# A nanobody against a cytoplasmic protein from the Telluria group

The target was a cytoplasmic protein from the Telluria group, possibly a single domain of it.

Target sequence: MKTEVAQELSNQLSDILGQLDNSVRLVMENCKEEEFHSFREGIGKVMGALVLDVMEPLYATNPEVKPADYA

Starting nanobody, numbered sequentially along the chain: QVQLQESGGGLVQPGGSLRLSCTASESILSIIFRGWYRQISGKERELVARILVMVGDPDYSDSVKGRFTITRDNTKNTVYLQMNSLKRGDTAVYYCNALEIVDHQLTGIWGQGTQVTVSS

Predicted structure:
């Protein structure tokens, strides 16, 4: 895909990861340990799928948008 | 800052076994995966095995599938790589790795590496 589109996707997907991470932190700070553990596990599955099935294929096609410290 | 410490490398004969350990200095809240990469002399670093920490299913490179097993112990912040049926081609520096989120960005953490040598 065009670099401009790939860069915008990378930015949007990073923001989505950030929001998912923020939701785990909200539960960590405000909920019981069992609720936190359960919620974190669920969100972790979502983040894993986003990275493996969406972000890694994007980086393979458009390596110029891959974060510098990524693998 | 989280640090990763590998141990368990060494010299082994073909057909032998080794177990690598990788301990994180603290629990990583925003962890995506933990895993192992290796660098064979003269080649680029390549994936060996990784585990999506919250999913639990491991992912292996074709060259090690059926011979290597990745497992985790979350109570010790430790990931293990059991390496069986070792071959001369497995000789490499093995690096443990964690992928986390820092400031909305995927961020890789790397250990210093441990040498594995398969030689008769």
């Amino acid at each position: 895909m065009k670099t401009e589109v790939a860069q915008e996707l990378s930015n949007q997907l990073s923001d989505i990861l950030g929001q998912l991470d923020n939701s785990v932190r909200l539960v960590m700070e405000n909920c019981k340990e069992e609720e936190f553990h359960s919620f974190r596990e669920g969100i972790g599955k979502v983040m894993g799928a986003l990275v493996l099935d969406v972000m890694e294929p994007l980086y393979a096609t458009n390596p110029e948008v891959k974060p510098a410290d990524y693998a | 800052q989280v640090q990763l410490q590998e141990s368990g490398g060494g010299l082994v004969q073909p057909g032998g076994s080794l177990r690598l350990s990788c301990t994180a200095s603290e629990s990583i809240l925003s962890i995506i995966f933990r895993g192992w990469y290796r660098q064979i002399s003269g080649k680029e670093r390549e994936l060996v095995a990784r585990i999506l920490v919250m999913v639990g299913d491991p992912d292996y490179s074709d060259s090690v599938k059926g011979r290597f097993t990745i497992t985790r112990d979350n109570t010790k912040n430790t990931v293990y790589l059991q390496m069986n049926s070792l071959k001369r081609g497995d000789t490499a520096v093995y690096y443990c790795n964690a992928l986390e989120i820092v400031d909305h960005q995927l961020t890789g953490i790397w250990g210093q590496g441990t040498q594995v040598t398969v030689s008769s």

All structures and binding effects described here were computed, and none was measured.

## CDR3 and the neighbouring loops

L106T changed a CDR3 leucine that packed against the target's L17, V51, M55 and Y70. The mutant underperformed the starting design in silico, which therefore stayed the reference. Threonine held on to Y70 alone, and the binder's Y37 lost the target's A71. A short, partly polar side chain probably could not cover this hydrophobic patch.

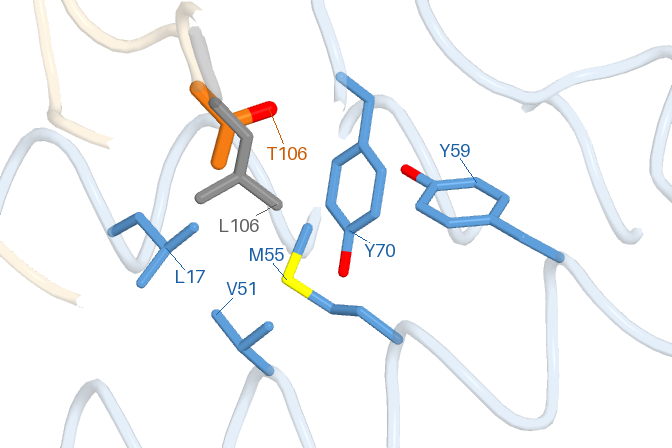
L106T, with the old side chain in gray, the new one in orange and target residues L17, V51, M55, Y59 and Y70 in blue. Each close-up shows one of several predicted models, with close polar atoms joined by dashes; a bond that most other predictions lack is treated as absent in the text.

S30G removed a CDR1 side chain that hydrogen-bonded to the target's D21 and R25. This brought a predicted gain, and the mutant became the reference. Glycine only grazed target residues D21, R25 and M47, so the contacts offered no explanation. Perhaps the loop benefited from the extra room or backbone freedom.

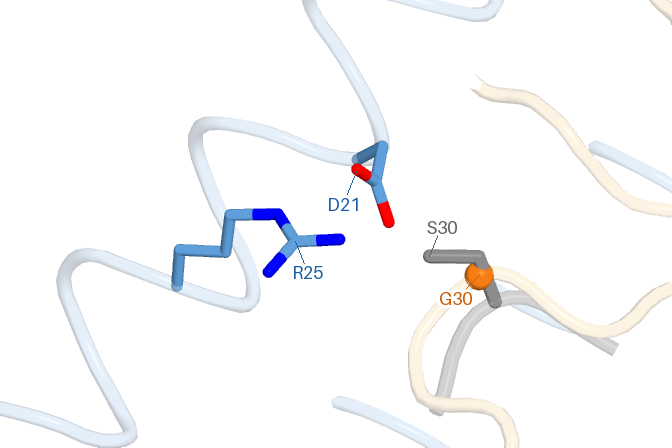
S30G beside the target's D21 and R25.

V55I enlarged a CDR2 residue resting on the target's K45. The mutation was predicted to be harmless but no help, and it was not kept. Isoleucine lay against the same lysine, while the binder's L106 lost the target's V51. The added carbon apparently found nothing useful to fill.

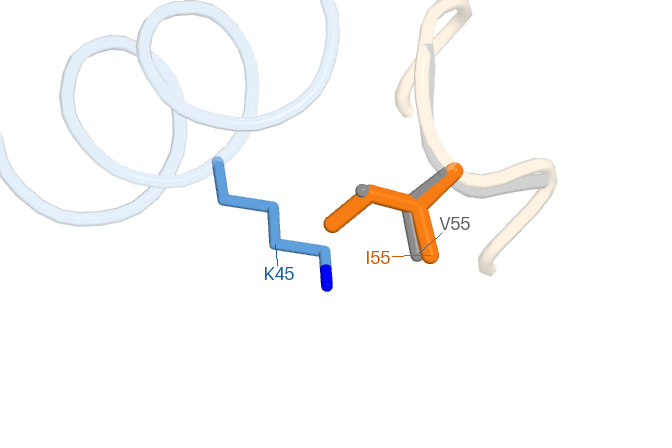
V55I beside the target's K45.

In I31L+L106F, the binder's I31 had only brushed the target's R40, whereas L106 had sat among target residues L17, V51, M55, Y59 and Y70. The result was a large predicted loss. L31 made no steady contact, and F106 kept most of the patch, exchanging Y59 for P67. The binder's G108 and W110 both lost their hydrogen bonds to the target's D69. The ring may have displaced that target loop, although its effect was not separated from that of I31L.

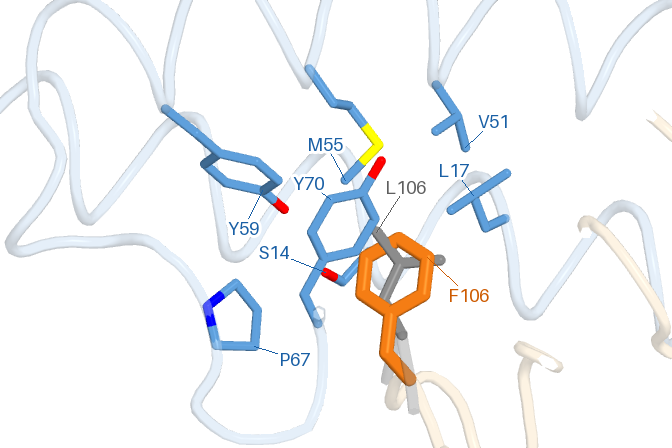
L106F among the target's S14, L17, V51, M55, Y59, P67 and Y70.

I101V shortened a CDR3 side chain lying on the target's L17, D21 and M47. The mutant was inferior to the reference by the score. Valine kept L17 and M47 but not D21. Elsewhere, the binder's L29 picked up the target's V24, and the binder's F33 lost the target's V51. The smaller side chain presumably filled its space less well.

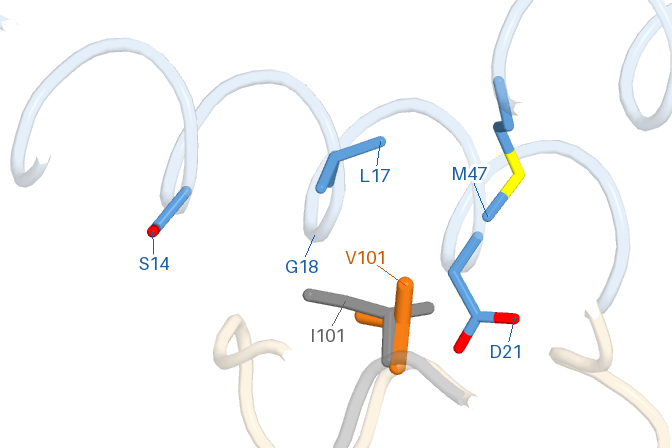
I101V with the target's S14, L17, G18, D21 and M47.

I101V+G108P paired that shortening with a proline at a CDR3 glycine whose backbone hydrogen-bonded to the target's D69. The predicted effect was negative, much as for I101V alone. Proline, which has no amide hydrogen to donate, packed against D69 instead and did not rescue the design. V101 reached all of isoleucine's partners this time, so poorer filling seemed a better account of its cost than the loss of D21.

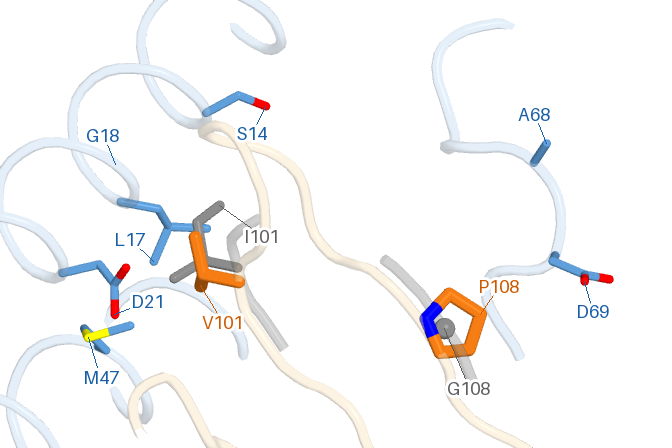
I101V+G108P with the target's S14, L17, G18, D21, M47, A68 and D69.

## The hydrophobic surface around the target's V51 and Y70

F33H+L99S altered a CDR1 phenylalanine on the target's V51 and L52, together with a CDR3 leucine on the target's V51 and Y70. The pair was predicted to be very harmful. H33 hydrogen-bonded to Y70, S99 hardly reached that ring, and the binder's L106 came off the target's M55. One new polar contact was probably poor compensation for uncovering a nonpolar surface, though the cost could not be divided between the mutations.

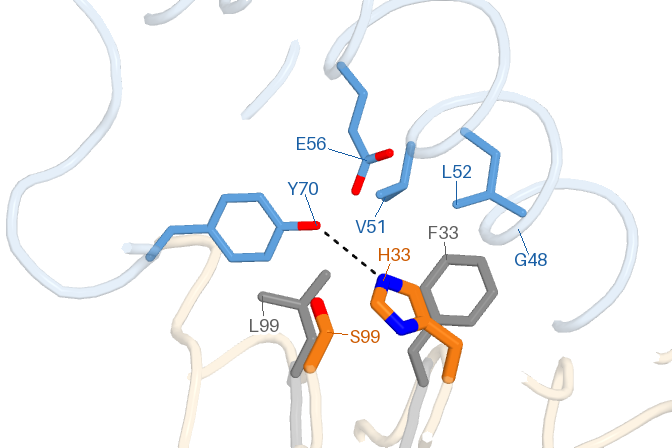
F33H+L99S with the target's G48, V51, L52, E56 and Y70.

L29E+L99P changed the same CDR3 leucine along with L29 of CDR1. L29 had nestled among the target's R25, M28, F36 and R40, and its backbone hydrogen-bonded to R40. This mutant fell far below the reference in silico. E29 gave up that site and merely skimmed the target's D21, while P99 retained only Y70. Despite the nearby arginines, the site seemed to need a nonpolar occupant, but proline could also have distorted CDR3.

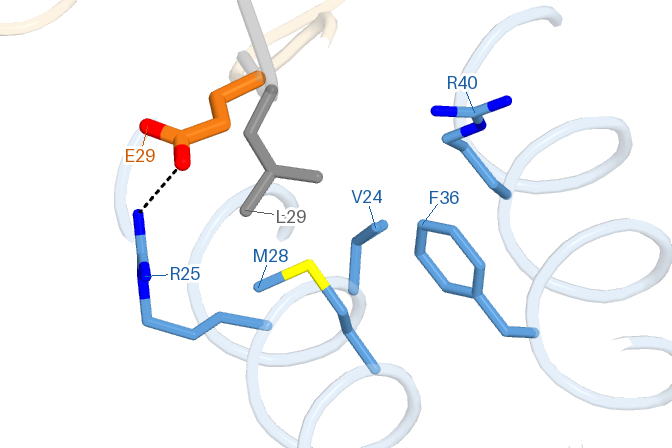
L29E with the target's V24, R25, M28, F36 and R40.

I31V+L106A trimmed both the binder residue at the edge of the target's R40 and the leucine spanning its L17, V51, M55, Y59 and Y70. A large predicted loss followed. V31 remained marginal, A106 touched only Y70, and the binder's H104 lost its contacts with the target's D15. The emptied hydrophobic patch was the likelier cause.

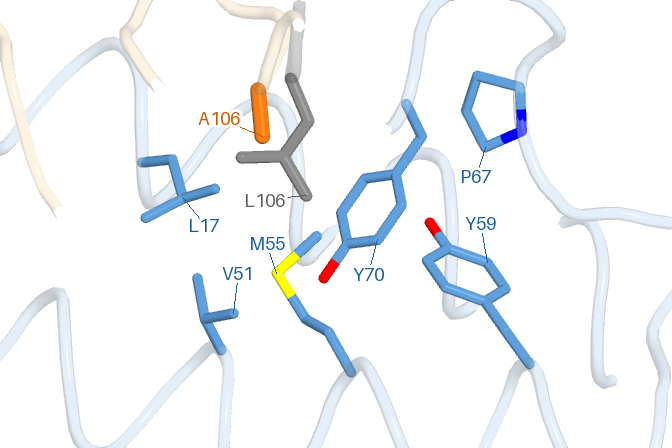
L106A with the target's L17, V51, M55, Y59, P67 and Y70.

L106A was then made alone, cutting back the same leucine with I31 intact. It too was far inferior by the score, so I31V was not needed for a loss of that size. Alanine again reached only the target's Y70, and the binder's Y37, L99 and I101 lost target residues A71, Y70 and M47, respectively. Together with L106T, this suggested that leucine both covered the patch and helped seat its neighbours.

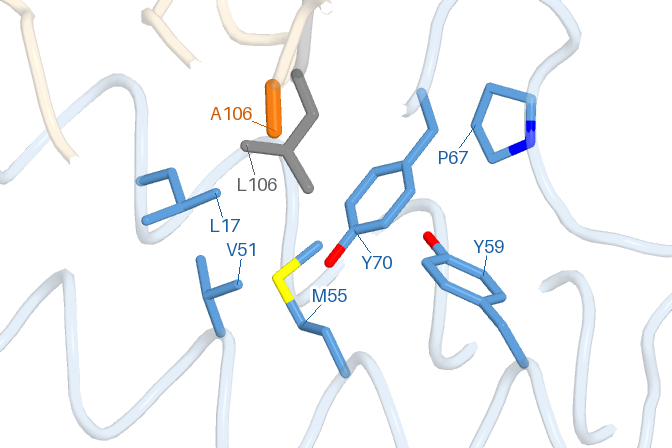
L106A as a single mutation, with the target's L17, V51, M55, Y59, P67 and Y70.

L29I+L99R put an isomer in place of the binder leucine lodged among the target's R25, M28, F36 and R40, and a charge in place of the one on V51 and Y70. The predicted effect was strongly negative. I29 kept R25 and M28 but lost F36 and R40, including the backbone hydrogen bond. R99 moved to the target's A71, packing on it and bonding to its backbone. Either the earlier branching of isoleucine or the loss of nonpolar cover at position 99 could have been responsible.

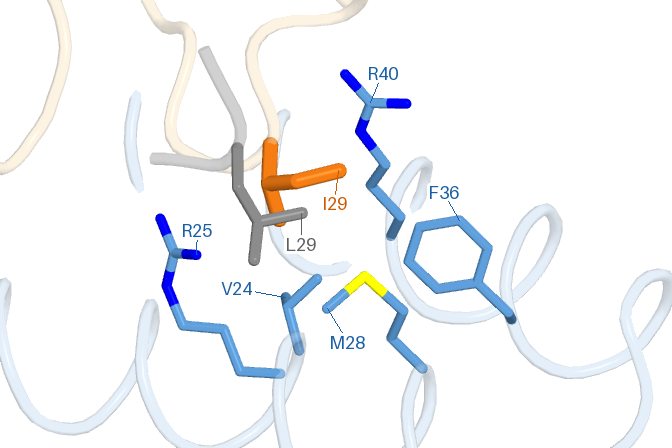
L29I with the target's V24, R25, M28, F36 and R40.

L99R+G108A combined that arginine with a methyl group on the binder glycine that bonded to the target's D69. The mutant underperformed by a wide margin in silico. R99 nevertheless formed a salt bridge with the target's E56 and hydrogen bonds to Y70 and the A71 backbone. A108 packed on A71 and no longer bonded to D69. In both arginine mutants, the binder's residues 32 and 99 lost the target's V51. This hinted that polar bonds could not replace that packing, although L99R was never tested alone.

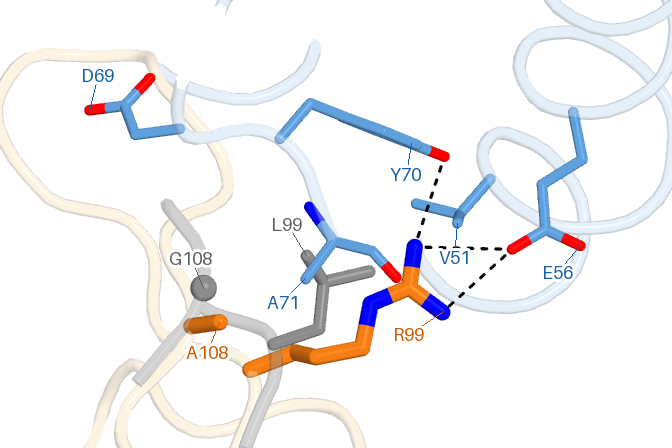
L99R+G108A with the target's V51, E56, D69, Y70 and A71.

## The interface rim and CDR2

I28T+T107S involved two peripheral binder positions. I28 in CDR1 hydrogen-bonded through its backbone to the target's R40, and T107 in CDR3 lightly touched the target's D69. The mutant outperformed the reference in silico and replaced it, carrying S30G along. Neither new residue made a steady contact. The binder's I32, M54 and V55 gained target residues L17, M47 and G44, respectively, but other contacts disappeared, including the bond from the L29 backbone to R40. These exchanges did not clearly explain the gain or assign it to either mutation.

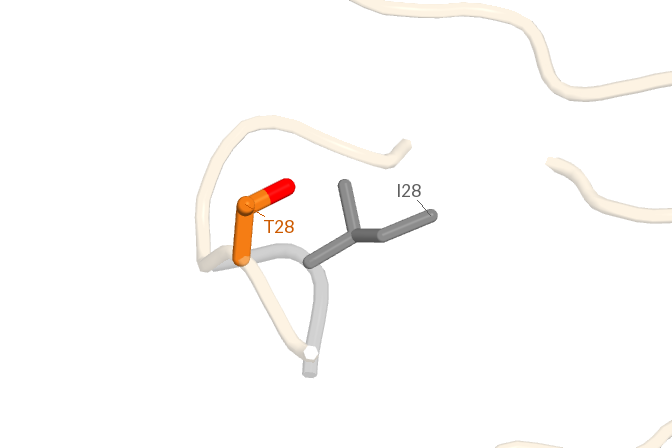
I28T, with no target residue near enough to be drawn.

L52N+D103G changed a CDR2 leucine lying on the target's G48 and a CDR3 aspartate with no steady partner. The pair was predicted to be helpful, and both mutations entered the reference. N52 hydrogen-bonded to the backbone of the target's G44, G103 just reached the target's G18, and the binder's M54 added the target's I43. Glycines leave a helix backbone accessible, which may have suited a small amide. Removing an aspartate near an acidic stretch of the target could also have contributed.

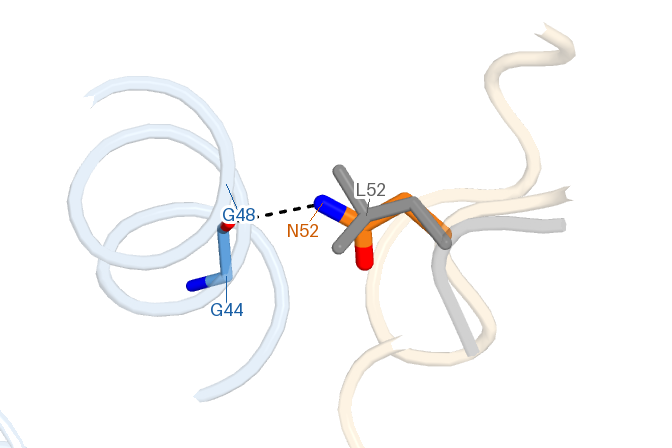
L52N with the target's G44 and G48.

V55T introduced a hydroxyl where the binder's valine lay against the target's G44 and K45. The predicted effect was neutral, and valine was retained. Threonine kept both contacts and added the target's E41. As with V55I, the site appeared to tolerate a modest change to a branched side chain.

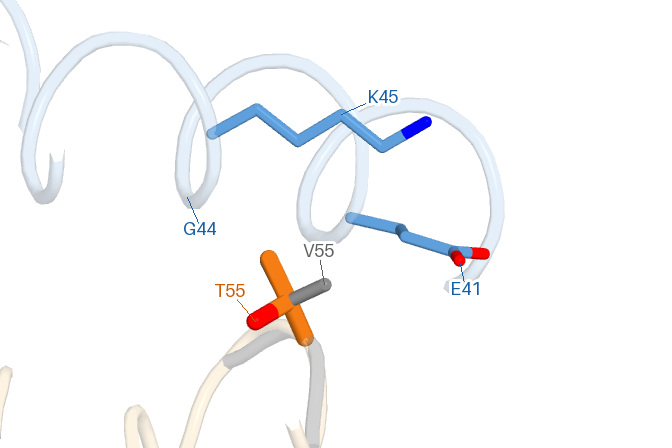
V55T with the target's E41, G44 and K45.

N52F+G103Y placed aromatic rings at the binder asparagine bonded to the target's G44 and the glycine skimming its G18. The mutant was much inferior by the score. F52 lay on the target's G48 without the hydrogen bond, and Y103 found no steady partner. The binder's F33, M54 and V55 lost target residues G48, I43 and G44, respectively. A ring at position 52 may have pushed CDR2 off the helix, but a cost from replacing G103 could not be excluded.

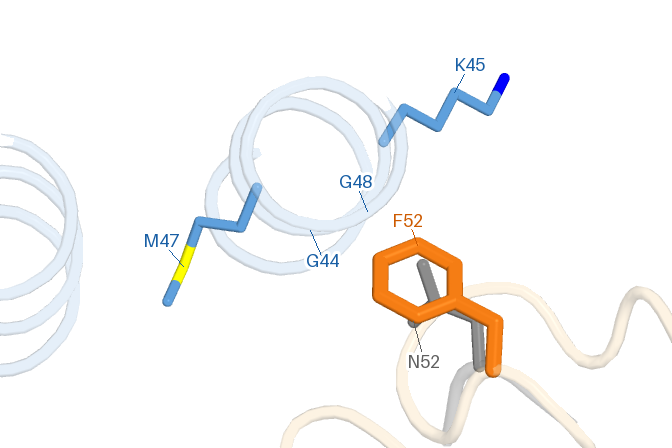
N52F with the target's G44, K45, M47 and G48.

R50E reversed the charge of the CDR2 arginine that formed a salt bridge with the target's E56. The predicted loss was large. No reliable binding pose emerged, so the new contacts could not be read. Most likely, repulsion between two carboxylates had replaced an attraction that helped position the nanobody.

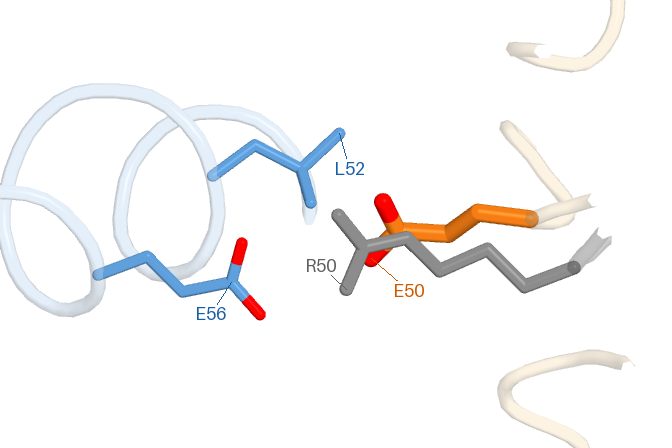
R50E laid onto the earlier design's pose, with the target's L52 and E56.

M54T+L99Y changed the CDR2 methionine stretched across the target's R40, I43, G44 and M47, and the CDR3 leucine on its V51 and Y70. It was predicted to be strongly harmful. The pose shifted, with T54 hydrogen-bonding to the target's D53. Y99 packed on the target's V51, L52, E56 and Y70 and bonded to E56, while the binder's F33 lost G48, V51 and L52 on the target. Tyrosine may have crowded out F33, or the loss of methionine may have let CDR2 slide.

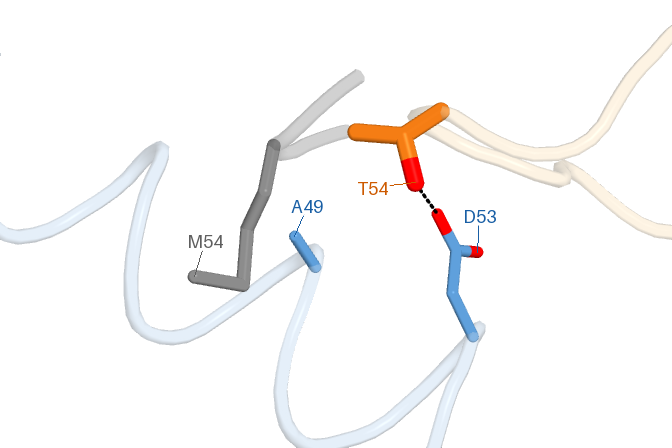
M54T with the target's A49 and D53, the old binder laid onto the new pose.

G30S+N52L restored two starting residues, at the binder glycine bordering the target's D21 and R25 and the asparagine bonded to its G44. The predicted effect was sharply negative. S30 regained a hydrogen bond to R25 and L52 returned to the target's G48, but the G44 bond was gone. The binder's L29 and M54 also lost the target's V24 and I43, respectively. This agreed with the earlier gains from G30 and the N52-containing pair, without showing how much each reversal cost.

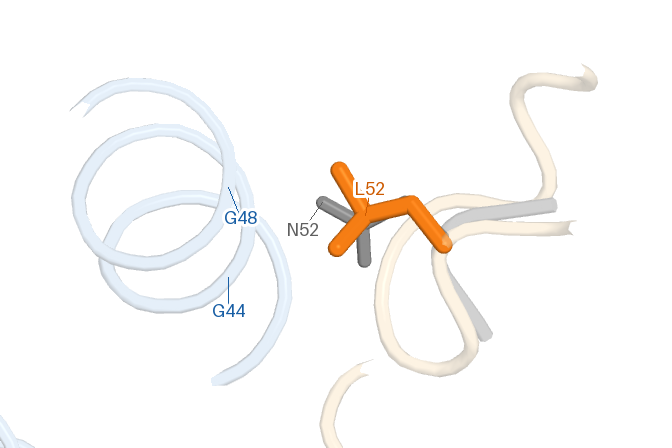
N52L with the target's G44 and G48.

## What the target wants from a binder

The best design carried I28T+S30G+L52N+D103G+T107S. It far outperformed the starting nanobody in silico, and its interface was predicted with confidence.

Final sequence: QVQLQESGGGLVQPGGSLRLSCTASESTLGIIFRGWYRQISGKERELVARINVMVGDPDYSDSVKGRFTITRDNTKNTVYLQMNSLKRGDTAVYYCNALEIVGHQLSGIWGQGTQVTVSS

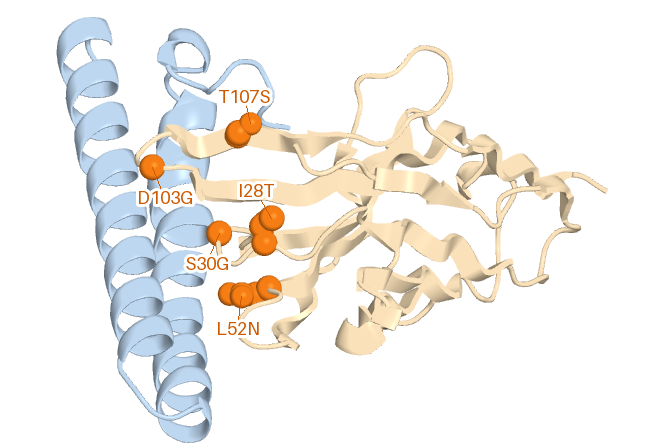
The whole final complex, with the target in pale blue, the binder in pale orange and the side chains that differ from the start as orange spheres.

The predictions favored keeping the hydrophobic centre intact. Single mutations supported leucine at binder position 106, finally on the target's L17, M55 and Y70, and isoleucine at 101, on its L17, G18 and D21. Evidence from paired mutations also favored L29 in the site formed by the target's V24, R25, M28, F36 and R40, F33 and L99 around its V51, and M54 along the helix from R40 to M47. The binder's I32 on the target's M47, and framework residues Y37 and W110 on its A71, completed the packing but were never varied.

Among polar contacts, the predictions favored a positive charge at binder position 50, facing the target's E56, and probably an asparagine at 52, bonding to its G44 backbone. At the rim they favored glycine at 30 and, as parts of pairs, T28, G103 and S107. Position 55 accepted valine, isoleucine or threonine.

The predictions argued against shrinking binder residues 101 or 106 and against an acid at 50. Less directly, they disfavored polar or charged replacements at 29, 33 and 99, and added rings at 52, 99 and 106. New hydrogen bonds did not rescue any mutant that had given up central nonpolar packing.